Student: The target is thiamine diphosphokinase from Alphaproteobacteria: MIVHVNEPVTLIGGAAVTKARINRAVALAPGVVAADGGADAALDHGVTPDAVIGDFDSISPEALDSIPGDRLHRIEEQESTDFDKCLRSIRAPLVIGIGFSGDRLDHALAAYNTLVRMPGRRCILLGAEELVFLAPPSLSLDLEAGTRVSLFPMGAVEGVSDGLEWPINGLNFSPDGRVGTSNAATGTVHMSVTAPKMLVILPEHTLEAVVRALLTTTGLWPGE

The starting design is an 85-residue minibinder: MSELERIEEFMEEAGVSEDSIDDIMAEVEFYEKIKAFGDSEIVEIALKNVAANIARLIERAVEEGELTEEEGEELEELVEEFEAE

Computed backbone of the complex, before any changes:
């Protein structure tokens, strides 16, 4: 474990991010880790990462020279993404990932795959329009009525809910069958799911509510 | 008075913060609603998941000094009694 902290961590990836999104994430998650070329984005916005993790194929020489060497952690494995390398190397109460979407679709899909493969990690992927996280076993979210809630299964999963316009009770979700996109909150959303396979997709403005819910009201999937 | 009201009053009398009371009561109310969905394996899994959340929230309230360990144990017993209904 390269990073082991008791505070939330902002993980900065190589896709384009705005200063506003960095500042918002860091305000909620003050530890800073950069995934390879994400170090350049952090430095460009006046933030020196506490750690840089990756194979270092996209970080600039200038960034490498300006970051203390004891903060640089090379992982040269070619079969995993930088997001995978970073997420498995961080132990924190929560990770907010920025810069992992909005560039290439395949990179975004790989990040969502990693969330499902590491169900013991609390991680929110924050994009420009939406955020994504893996549903914990039970979840309670204070959302305004009418807030879009999209549920996307990455494997076979069922559950129960309250506070959704379209209840999930009695439905069998699968990635090649029934999905739960374009649902909506009717107020506070409660749900419990049977397996670590359901992605929750919400508007980016709900970030603070999601952070509070994941830090205060949810458990972890058993195991790792 | 209902089991839910007893749980809430216990926390108020113990001096638990409004935020913690709201968090715990939201889970207790969801537990009650899940019980009304019927008897199924999915419902049983959901009830266990929510009960674990309630237990975690009580433990957190003890860790943060909102409850003594004895008060935490008493609240857990009151919740277990409610859950057994």
């Amino acid at each position: 474990m390269i990073v082991h902290v008791n505070e939330p961590v902002t993980l900065i990836g190589g896709a384009a991010v705005t200063k506003a999104r960095i500042n918002r994430a860091v305000a909620l998650a003050p530890g800073v880790v950069a995934a390879d070329g994400g170090a350049d984005a952090a430095l460009d916005h006046g933030v020196t990462p506490d750690a840089v993790i990756g194979d270092f194929d996209s970080i600039s020489p200038e960034a490498l020279d300006s970051i203390p060497g004891d903060r640089l952690h090379r992982i040269e494995e070619q079969e995993s993404t930088d997001f995978d390398k970073c997420l498995r190397s961080i132990r924190a109460p929560l990770v907010i990932g920025i810069g992992f979407s909005g560039d290439r679709l395949d990179h975004a899909l790989a990040a969502y795959n990693t969330l499902v493969r590491m169900p013991g990690r609390r991680c929110i992927l924050l994009g420009a329009e939406e955020l994504v996280f893996l549903a914990p076993p039970s979840l309670s979210l204070d959302l305004e009525a009418g807030t879009r809630v999209s549920l996307f299964p990455m494997g076979a999963v069922e559950g129960v809910s309250d506070g959704l316009e379209w209840p999930i009770n009695g439905l069998n979700f699968s990635p090649d069958g029934r999905v739960g996109t374009s649902n909506a909150a009717t107020g506070t959303v409660h749900m419990s799911v049977t397996a670590p396979k359901m992605l929750v997709i919400l508007p980016e403005h709900t970030l603070e509510a999601v952070v509070r819910a994941l830090l205060t009201t949810t458990g972890l999937w058993p195991g790792e | 008075m209902s089991e839910l009201e007893r749980i809430e009053e216990f926390m108020e009398e113990a001096g638990v913060s409004e935020d913690s009371i709201d968090d715990i009561m939201a889970e207790v109310e969801f537990y009650e609603k899940i019980k009304a969905f019927g008897d199924s394996e999915i419902v049983e899994i959901a009830l266990k998941n929510v009960a674990a959340n309630i237990a975690r929230l009580i433990e957190r309230a003890v860790e943060e000094g909102e409850l003594t360990e004895e008060e935490g144990e008493e609240l857990e017993e009151l919740v277990e009694e409610f859950e057994a209904e």

Where do they meet?

Tutor: Binder helices 2 and 3 lie against target strands, nearby loops and the end of a helix. Residues numbered above 100 here are the target's, and the rest are the binder's. On helix 2, Phe30 rests on Val160, Ser161, Asp162, His190 and Met191, with Ile34 and Phe37 also covering Val160. Asp23 forms a salt bridge with Arg212, as does Lys33 with Asp162, and Glu27 hydrogen-bonds to Ser140. On helix 3, Ile42 and Ile45 meet Thr194, while Asn49, Asn53 and Arg60 hydrogen-bond to the target's backbone.

Nothing is measured in a lab: both the structures and each mutation's effect are computed predictions. Every variant is compared with the parent sequence, the best design so far.

Student: What does Ile45→Tyr/Asn49→Thr do?

Tutor: Predicted affinity is far lower, so the parent sequence stays. Ile45 sits against Thr194, and Asn49 bonds to Ser192 and the backbone of Pro137 and Val193. The variant cannot be placed reliably. Tyrosine may be too bulky, or threonine too short for those bonds.

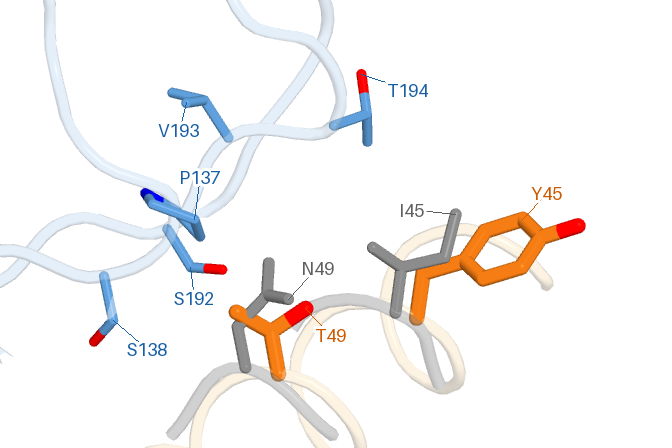
Asn49→Thr and Ile45→Tyr near target Pro137, Ser192, Val193 and Thr194, with old side chains gray, new ones orange and target residues blue. Dashes in these pictures mark polar contacts in a single prediction; the text counts only contacts that most of the models share.

Student: And Asp23→Ser/Asn53→Ile?

Tutor: It scores far below the parent sequence. Ser23 gives up the Arg212 salt bridge, and Glu27 loses its bond to Ser140. Ile53 touches Ser138 and Thr218, but its side chain cannot replace asparagine's hydrogen bonds to the backbone of Thr217 and Gly219.

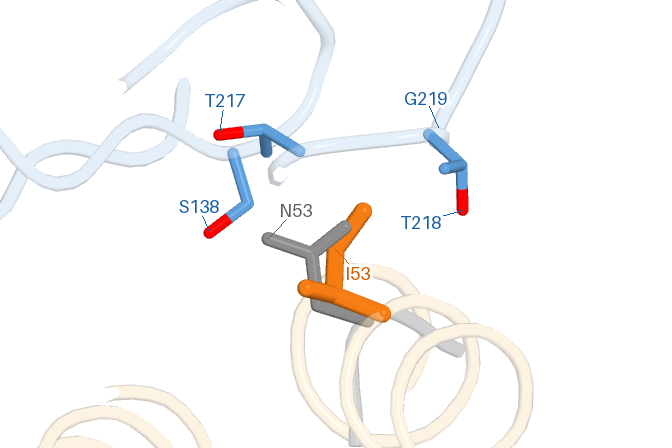
Asn53→Ile beside target Ser138, Thr217, Thr218 and Gly219.

Student: How about Phe30→Tyr/Arg60→Lys?

Tutor: The calculation strongly disfavors it. Tyr30 gains hydrogen bonds to Ser192 and the Val160 backbone but loses packing on Val160, Ser161 and Met191. Lys60 only grazes Thr216, without arginine's bond to the Leu215 backbone. Asp23, Ile45 and Asn49 also lose contacts, suggesting that the new bonds come at the cost of the wider fit.

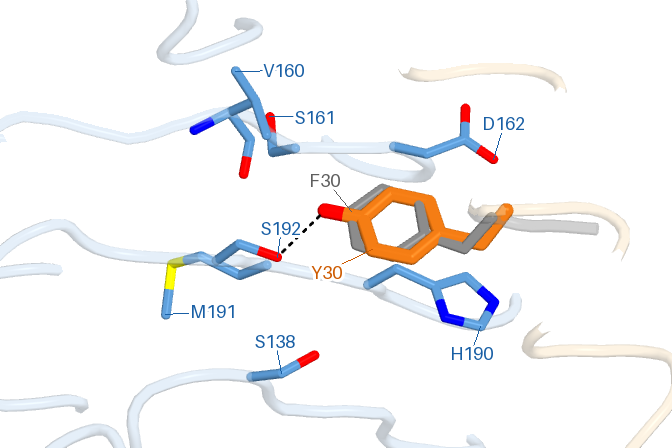
Phe30→Tyr among target Val160, Asp162, His190, Met191 and Ser192.

Student: What happens with Lys33→Asn/Ala46→Gln?

Tutor: This is expected to reduce affinity greatly. It removes the charge that pairs with Asp162 and enlarges a helix 3 alanine lying just beside Val160 and Ser192. Crowding is plausible, but there is no dependable model of this complex to show it.

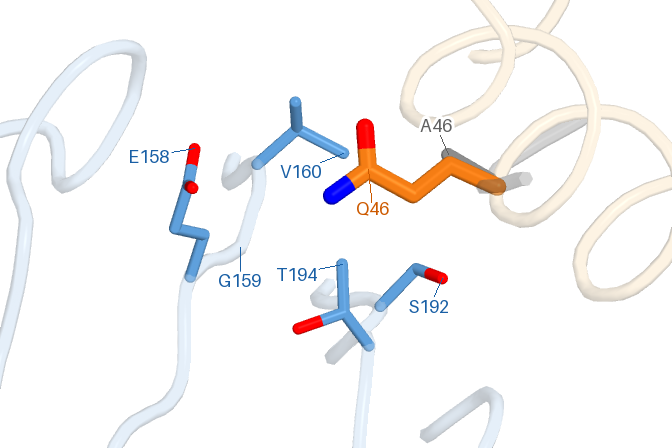
Ala46→Gln near target Val160, Ser192 and Thr194.

Student: And Asn49→Ile/Asn53→Leu?

Tutor: Predicted affinity drops sharply, and the binder's position becomes uncertain. Both amides that bond to the target's backbone become hydrocarbons of similar size. That probably leaves polar backbone groups without partners.

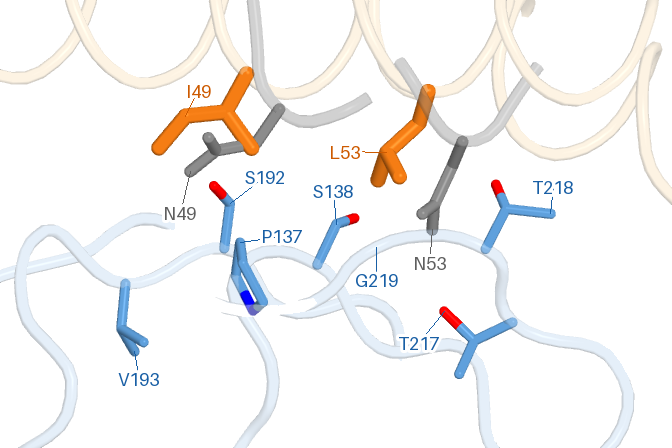
Asn49→Ile and Asn53→Leu with target Pro137, Ser192, Val193, Thr217 and Gly219.

Student: What about Asp23→Ala/Asn53→Ile?

Tutor: It also scores far below the parent sequence. Ala23 has no lasting contact in place of the salt bridge, and Ile53 trades hydrogen bonds for packing against Thr218 and Gly219. Asn49 loses its Pro137 bond, and Leu57 leaves Thr217. Either mutation could be responsible.

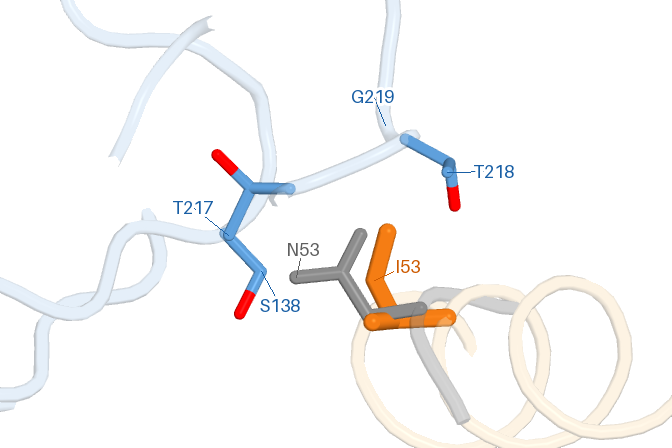
Asn53→Ile against target Ser138 and the Thr217 to Gly219 loop.

Student: How does Asp23→Lys/Ile42→Arg fare?

Tutor: Its predicted affinity is lower. Lys23 bonds to Thr216 instead of pairing with Arg212. Arg42 makes a salt bridge to Glu158 but lacks isoleucine's contact with Gly159 and Thr194, and Glu27 lets go of Ser140. The gains apparently do not cover the losses.

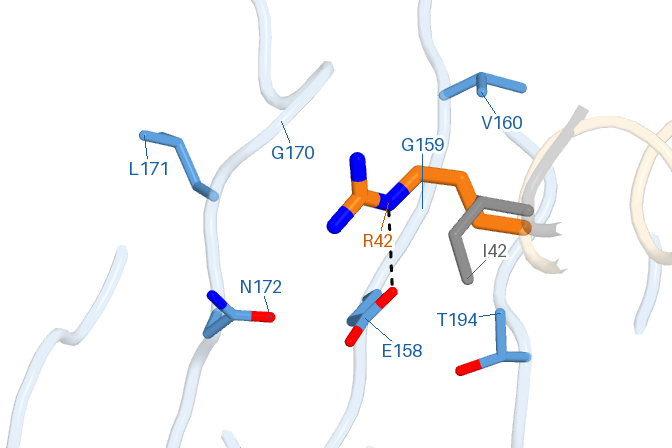
Ile42→Arg near target Glu158, Gly159, Val160 and Thr194.

Student: And Asn49→Val/Val50→Ile?

Tutor: The pair is heavily disfavored by the calculation, and no trustworthy arrangement emerges. Val50 only brushes Ser138 in the parent sequence, so I suspect the loss of Asn49's hydrogen bonds. Threonine, isoleucine and valine at 49 all accompany large drops, though always alongside another mutation.

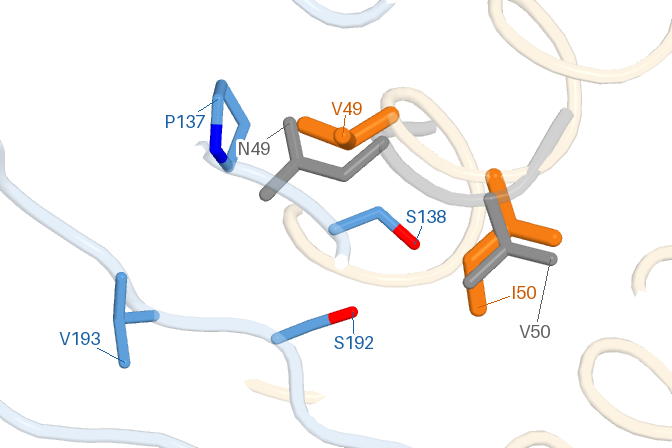
Asn49→Val and Val50→Ile beside target Pro137, Ser138, Ser192 and Val193.

Student: What does Asp23→Lys/Glu27→Gln give?

Tutor: It is expected to reduce affinity. Gln27 keeps the Ser140 bond and adds Ser138, but Ile42 slips off Gly159. Lys23 still touches Thr217 yet cannot pair with the positive Arg212, which may be the main cost.

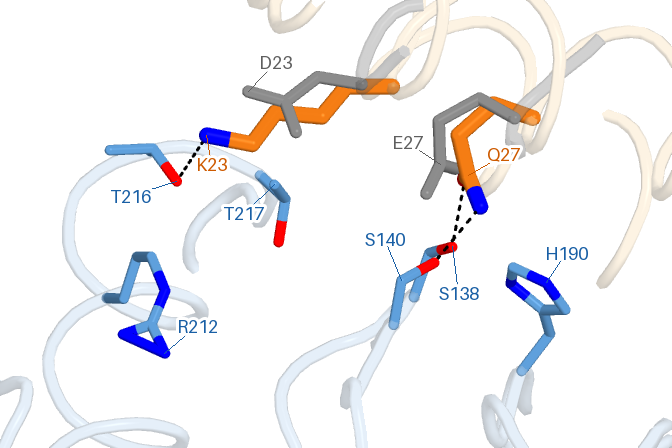
Glu27→Gln and Asp23→Lys with target Ser138, Ser140, Arg212 and Thr217.

Student: And Lys33→Glu/Ile42→Arg?

Tutor: Predicted affinity is much lower. Glutamate reverses the charge facing Asp162, while arginine replaces a compact hydrophobic group against Glu158, Gly159 and Thr194. The modelled placement is too uncertain to say which matters.

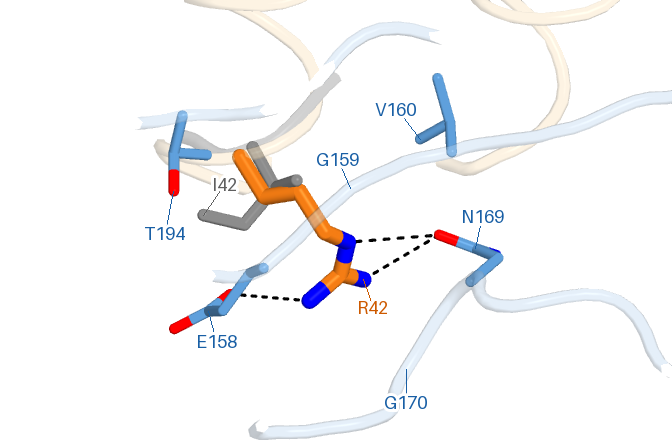
Ile42→Arg beside target Glu158, Gly159, Asn169 and Thr194.

Student: What about Asn53→Ile/Arg60→Lys?

Tutor: It scores far lower, leaving the starting design as the parent sequence. Ile53 lies along Thr217, Thr218 and Gly219, and Lys60 hardly reaches Leu215 and Thr216. Both positions lose their bonds to the target's backbone, and simple contact seems a poor substitute.

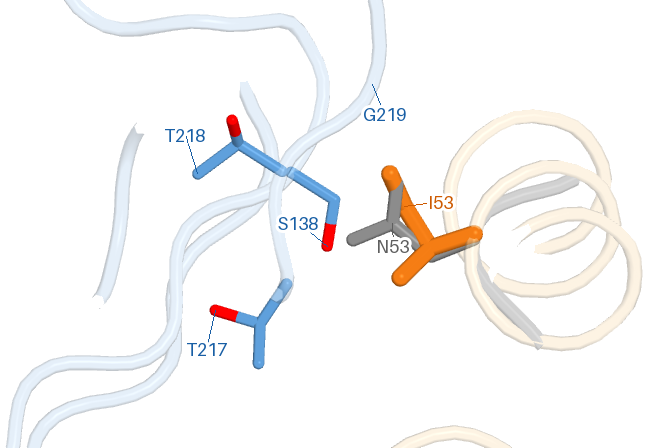
Asn53→Ile with target Ser138, Thr217, Thr218 and Gly219.

Student: How does Ala26→Gly/Phe37→Leu fare?

Tutor: Predicted affinity is higher, and this becomes the parent sequence. Position 26, on helix 2, only skims His190 before and after. Leu37 keeps the Val160 contact while dropping Asn169, so an aromatic ring seems unnecessary there. The contacts do not explain the gain.

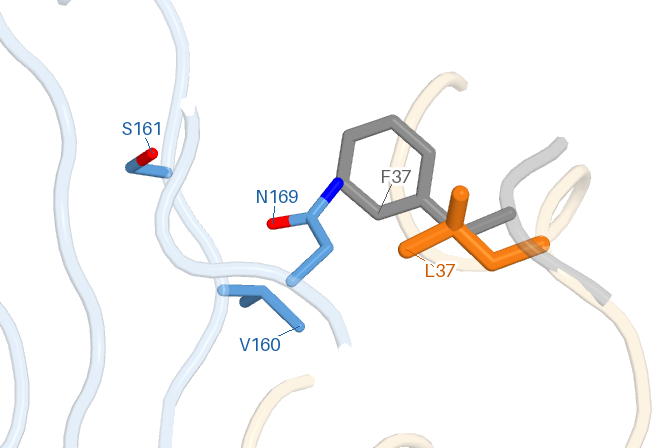
Phe37→Leu near target Val160, Ser161 and Asn169.

Student: And Phe30→Ser/Leu37→Arg?

Tutor: That is expected to reduce affinity severely, and the binder finds no convincing position. Serine cannot span the strand surface beneath Phe30, and arginine brings charge where leucine covers Val160. Together they probably dismantle the main hydrophobic patch.

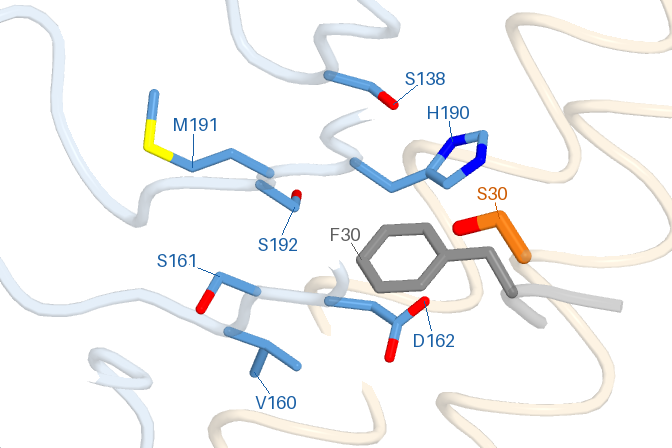
Phe30→Ser over target Val160, Ser161, Asp162, His190 and Met191.

Student: What happens with Glu27→His/Arg56→Val?

Tutor: The variant scores below the parent sequence. His27 makes only glancing contact with Ser140 and His190, losing glutamate's hydrogen bond. On helix 3, Val56 rests against Thr218 as arginine does. That points tentatively to position 27.

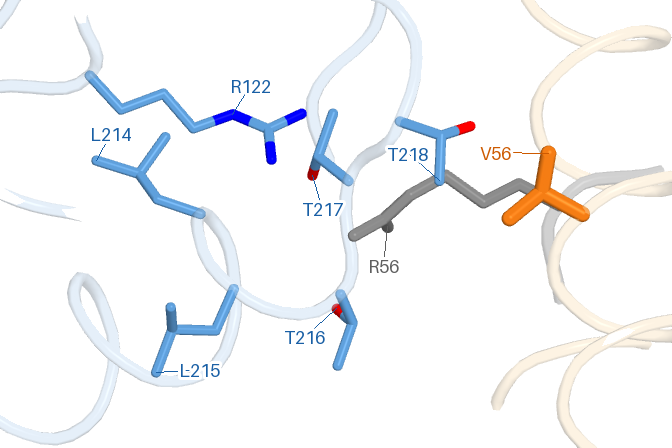
Arg56→Val near target Thr216, Thr217 and Thr218.

Student: And Ile34→Val/Ile42→Val?

Tutor: The calculation favors it, so both valines join the parent sequence. Val34 still meets Val160, and Val42 still meets Glu158, Gly159 and Thr194. Smaller branched side chains may settle more comfortably, although the unchanged contacts offer no direct explanation.

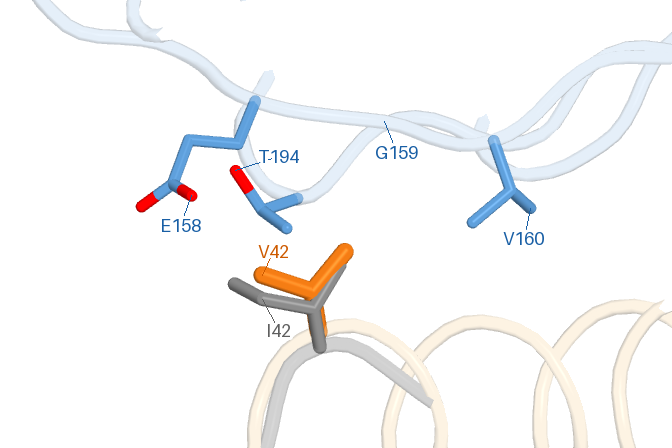
Ile42→Val against target Glu158, Gly159, Val160 and Thr194.

Student: What about Lys33→Glu/Leu37→Met?

Tutor: Predicted affinity is essentially unchanged, and the parent sequence is kept. Glu33 replaces the Asp162 salt bridge with a nearby like charge, while Met37 reaches Asn169 as well as Val160. The effects may cancel, or that salt bridge may matter little. Either way, Glu33 does not always bring the large drop seen when it accompanies Arg42.

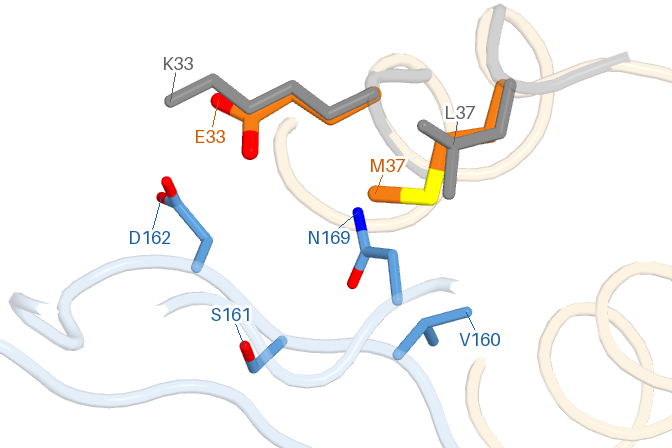
Leu37→Met and Lys33→Glu with target Val160, Ser161, Asp162 and Asn169.

Student: And Glu41→Arg/Arg56→Gly?

Tutor: This is expected to enhance affinity, and both mutations are carried forward. Glu41, on helix 3, has no stable partner on the target, whereas Arg41 forms a salt bridge with Glu158. Gly56 retains only a faint touch on Thr218. Elsewhere, Asp23 gains contact with Thr216 and Ala46 with Val160, and Ser138 bonds to Glu27 instead of Asn53. The new charge pair is a plausible cause, since it leaves the packing at 42 intact, but its effect is not isolated.

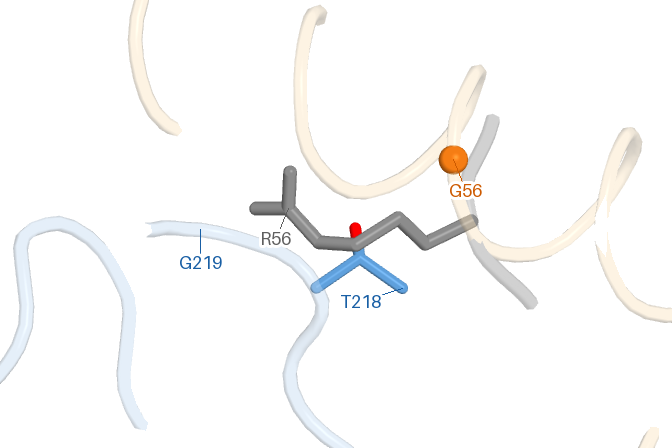
Arg56→Gly beside target Thr218 and Gly219.

Student: Which design is best overall?

Tutor: The one carrying Ala26→Gly/Ile34→Val/Phe37→Leu/Glu41→Arg/Ile42→Val/Arg56→Gly. It scores far above the starting design, and its interface is predicted with confidence.

Its sequence is: MSELERIEEFMEEAGVSEDSIDDIMGEVEFYEKVKALGDSRVVEIALKNVAANIAGLIERAVEEGELTEEEGEELEELVEEFEAE

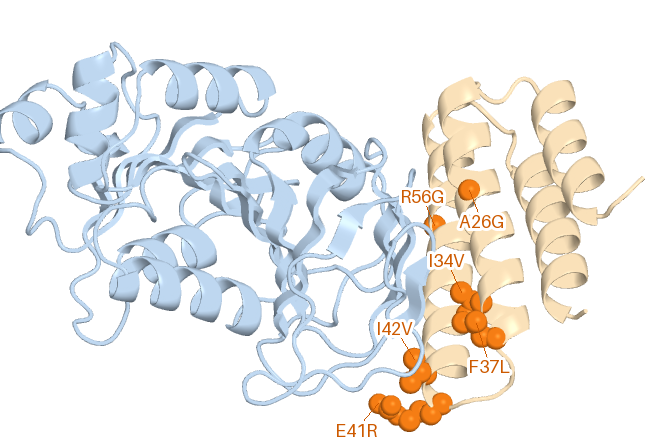
The whole final complex, with the target pale blue, the binder pale orange and side chains that differ from the start as orange spheres.

Student: So what does this target want from a binder?

Tutor: The predictions favor a hydrophobic patch around target Val160, with phenylalanine at binder position 30 and modest aliphatic side chains nearby: Val34, Leu37 and Ala46, plus Val42 and Ile45 against Thr194. They also favor polar groups that bond to the target's backbone: Asn49 at Pro137 and Val193, Asn53 at the Thr218 loop, and Arg60 at Leu215 and Thr216. Around these, the preferred design pairs Asp23 with Arg212 and Arg41 with Glu158, while Glu27 bonds to Ser138 and His190. The pairing of Lys33 with Asp162 looks more negotiable.

Because the mutations come in pairs, each preference is an inference. Still, the predictions argue against hydrophobic replacements for Asn49 or Asn53, serine or tyrosine at 30, lysine at 60, arginine at 42, more bulk at 45 or 46, and removing the acid at 23 or 27.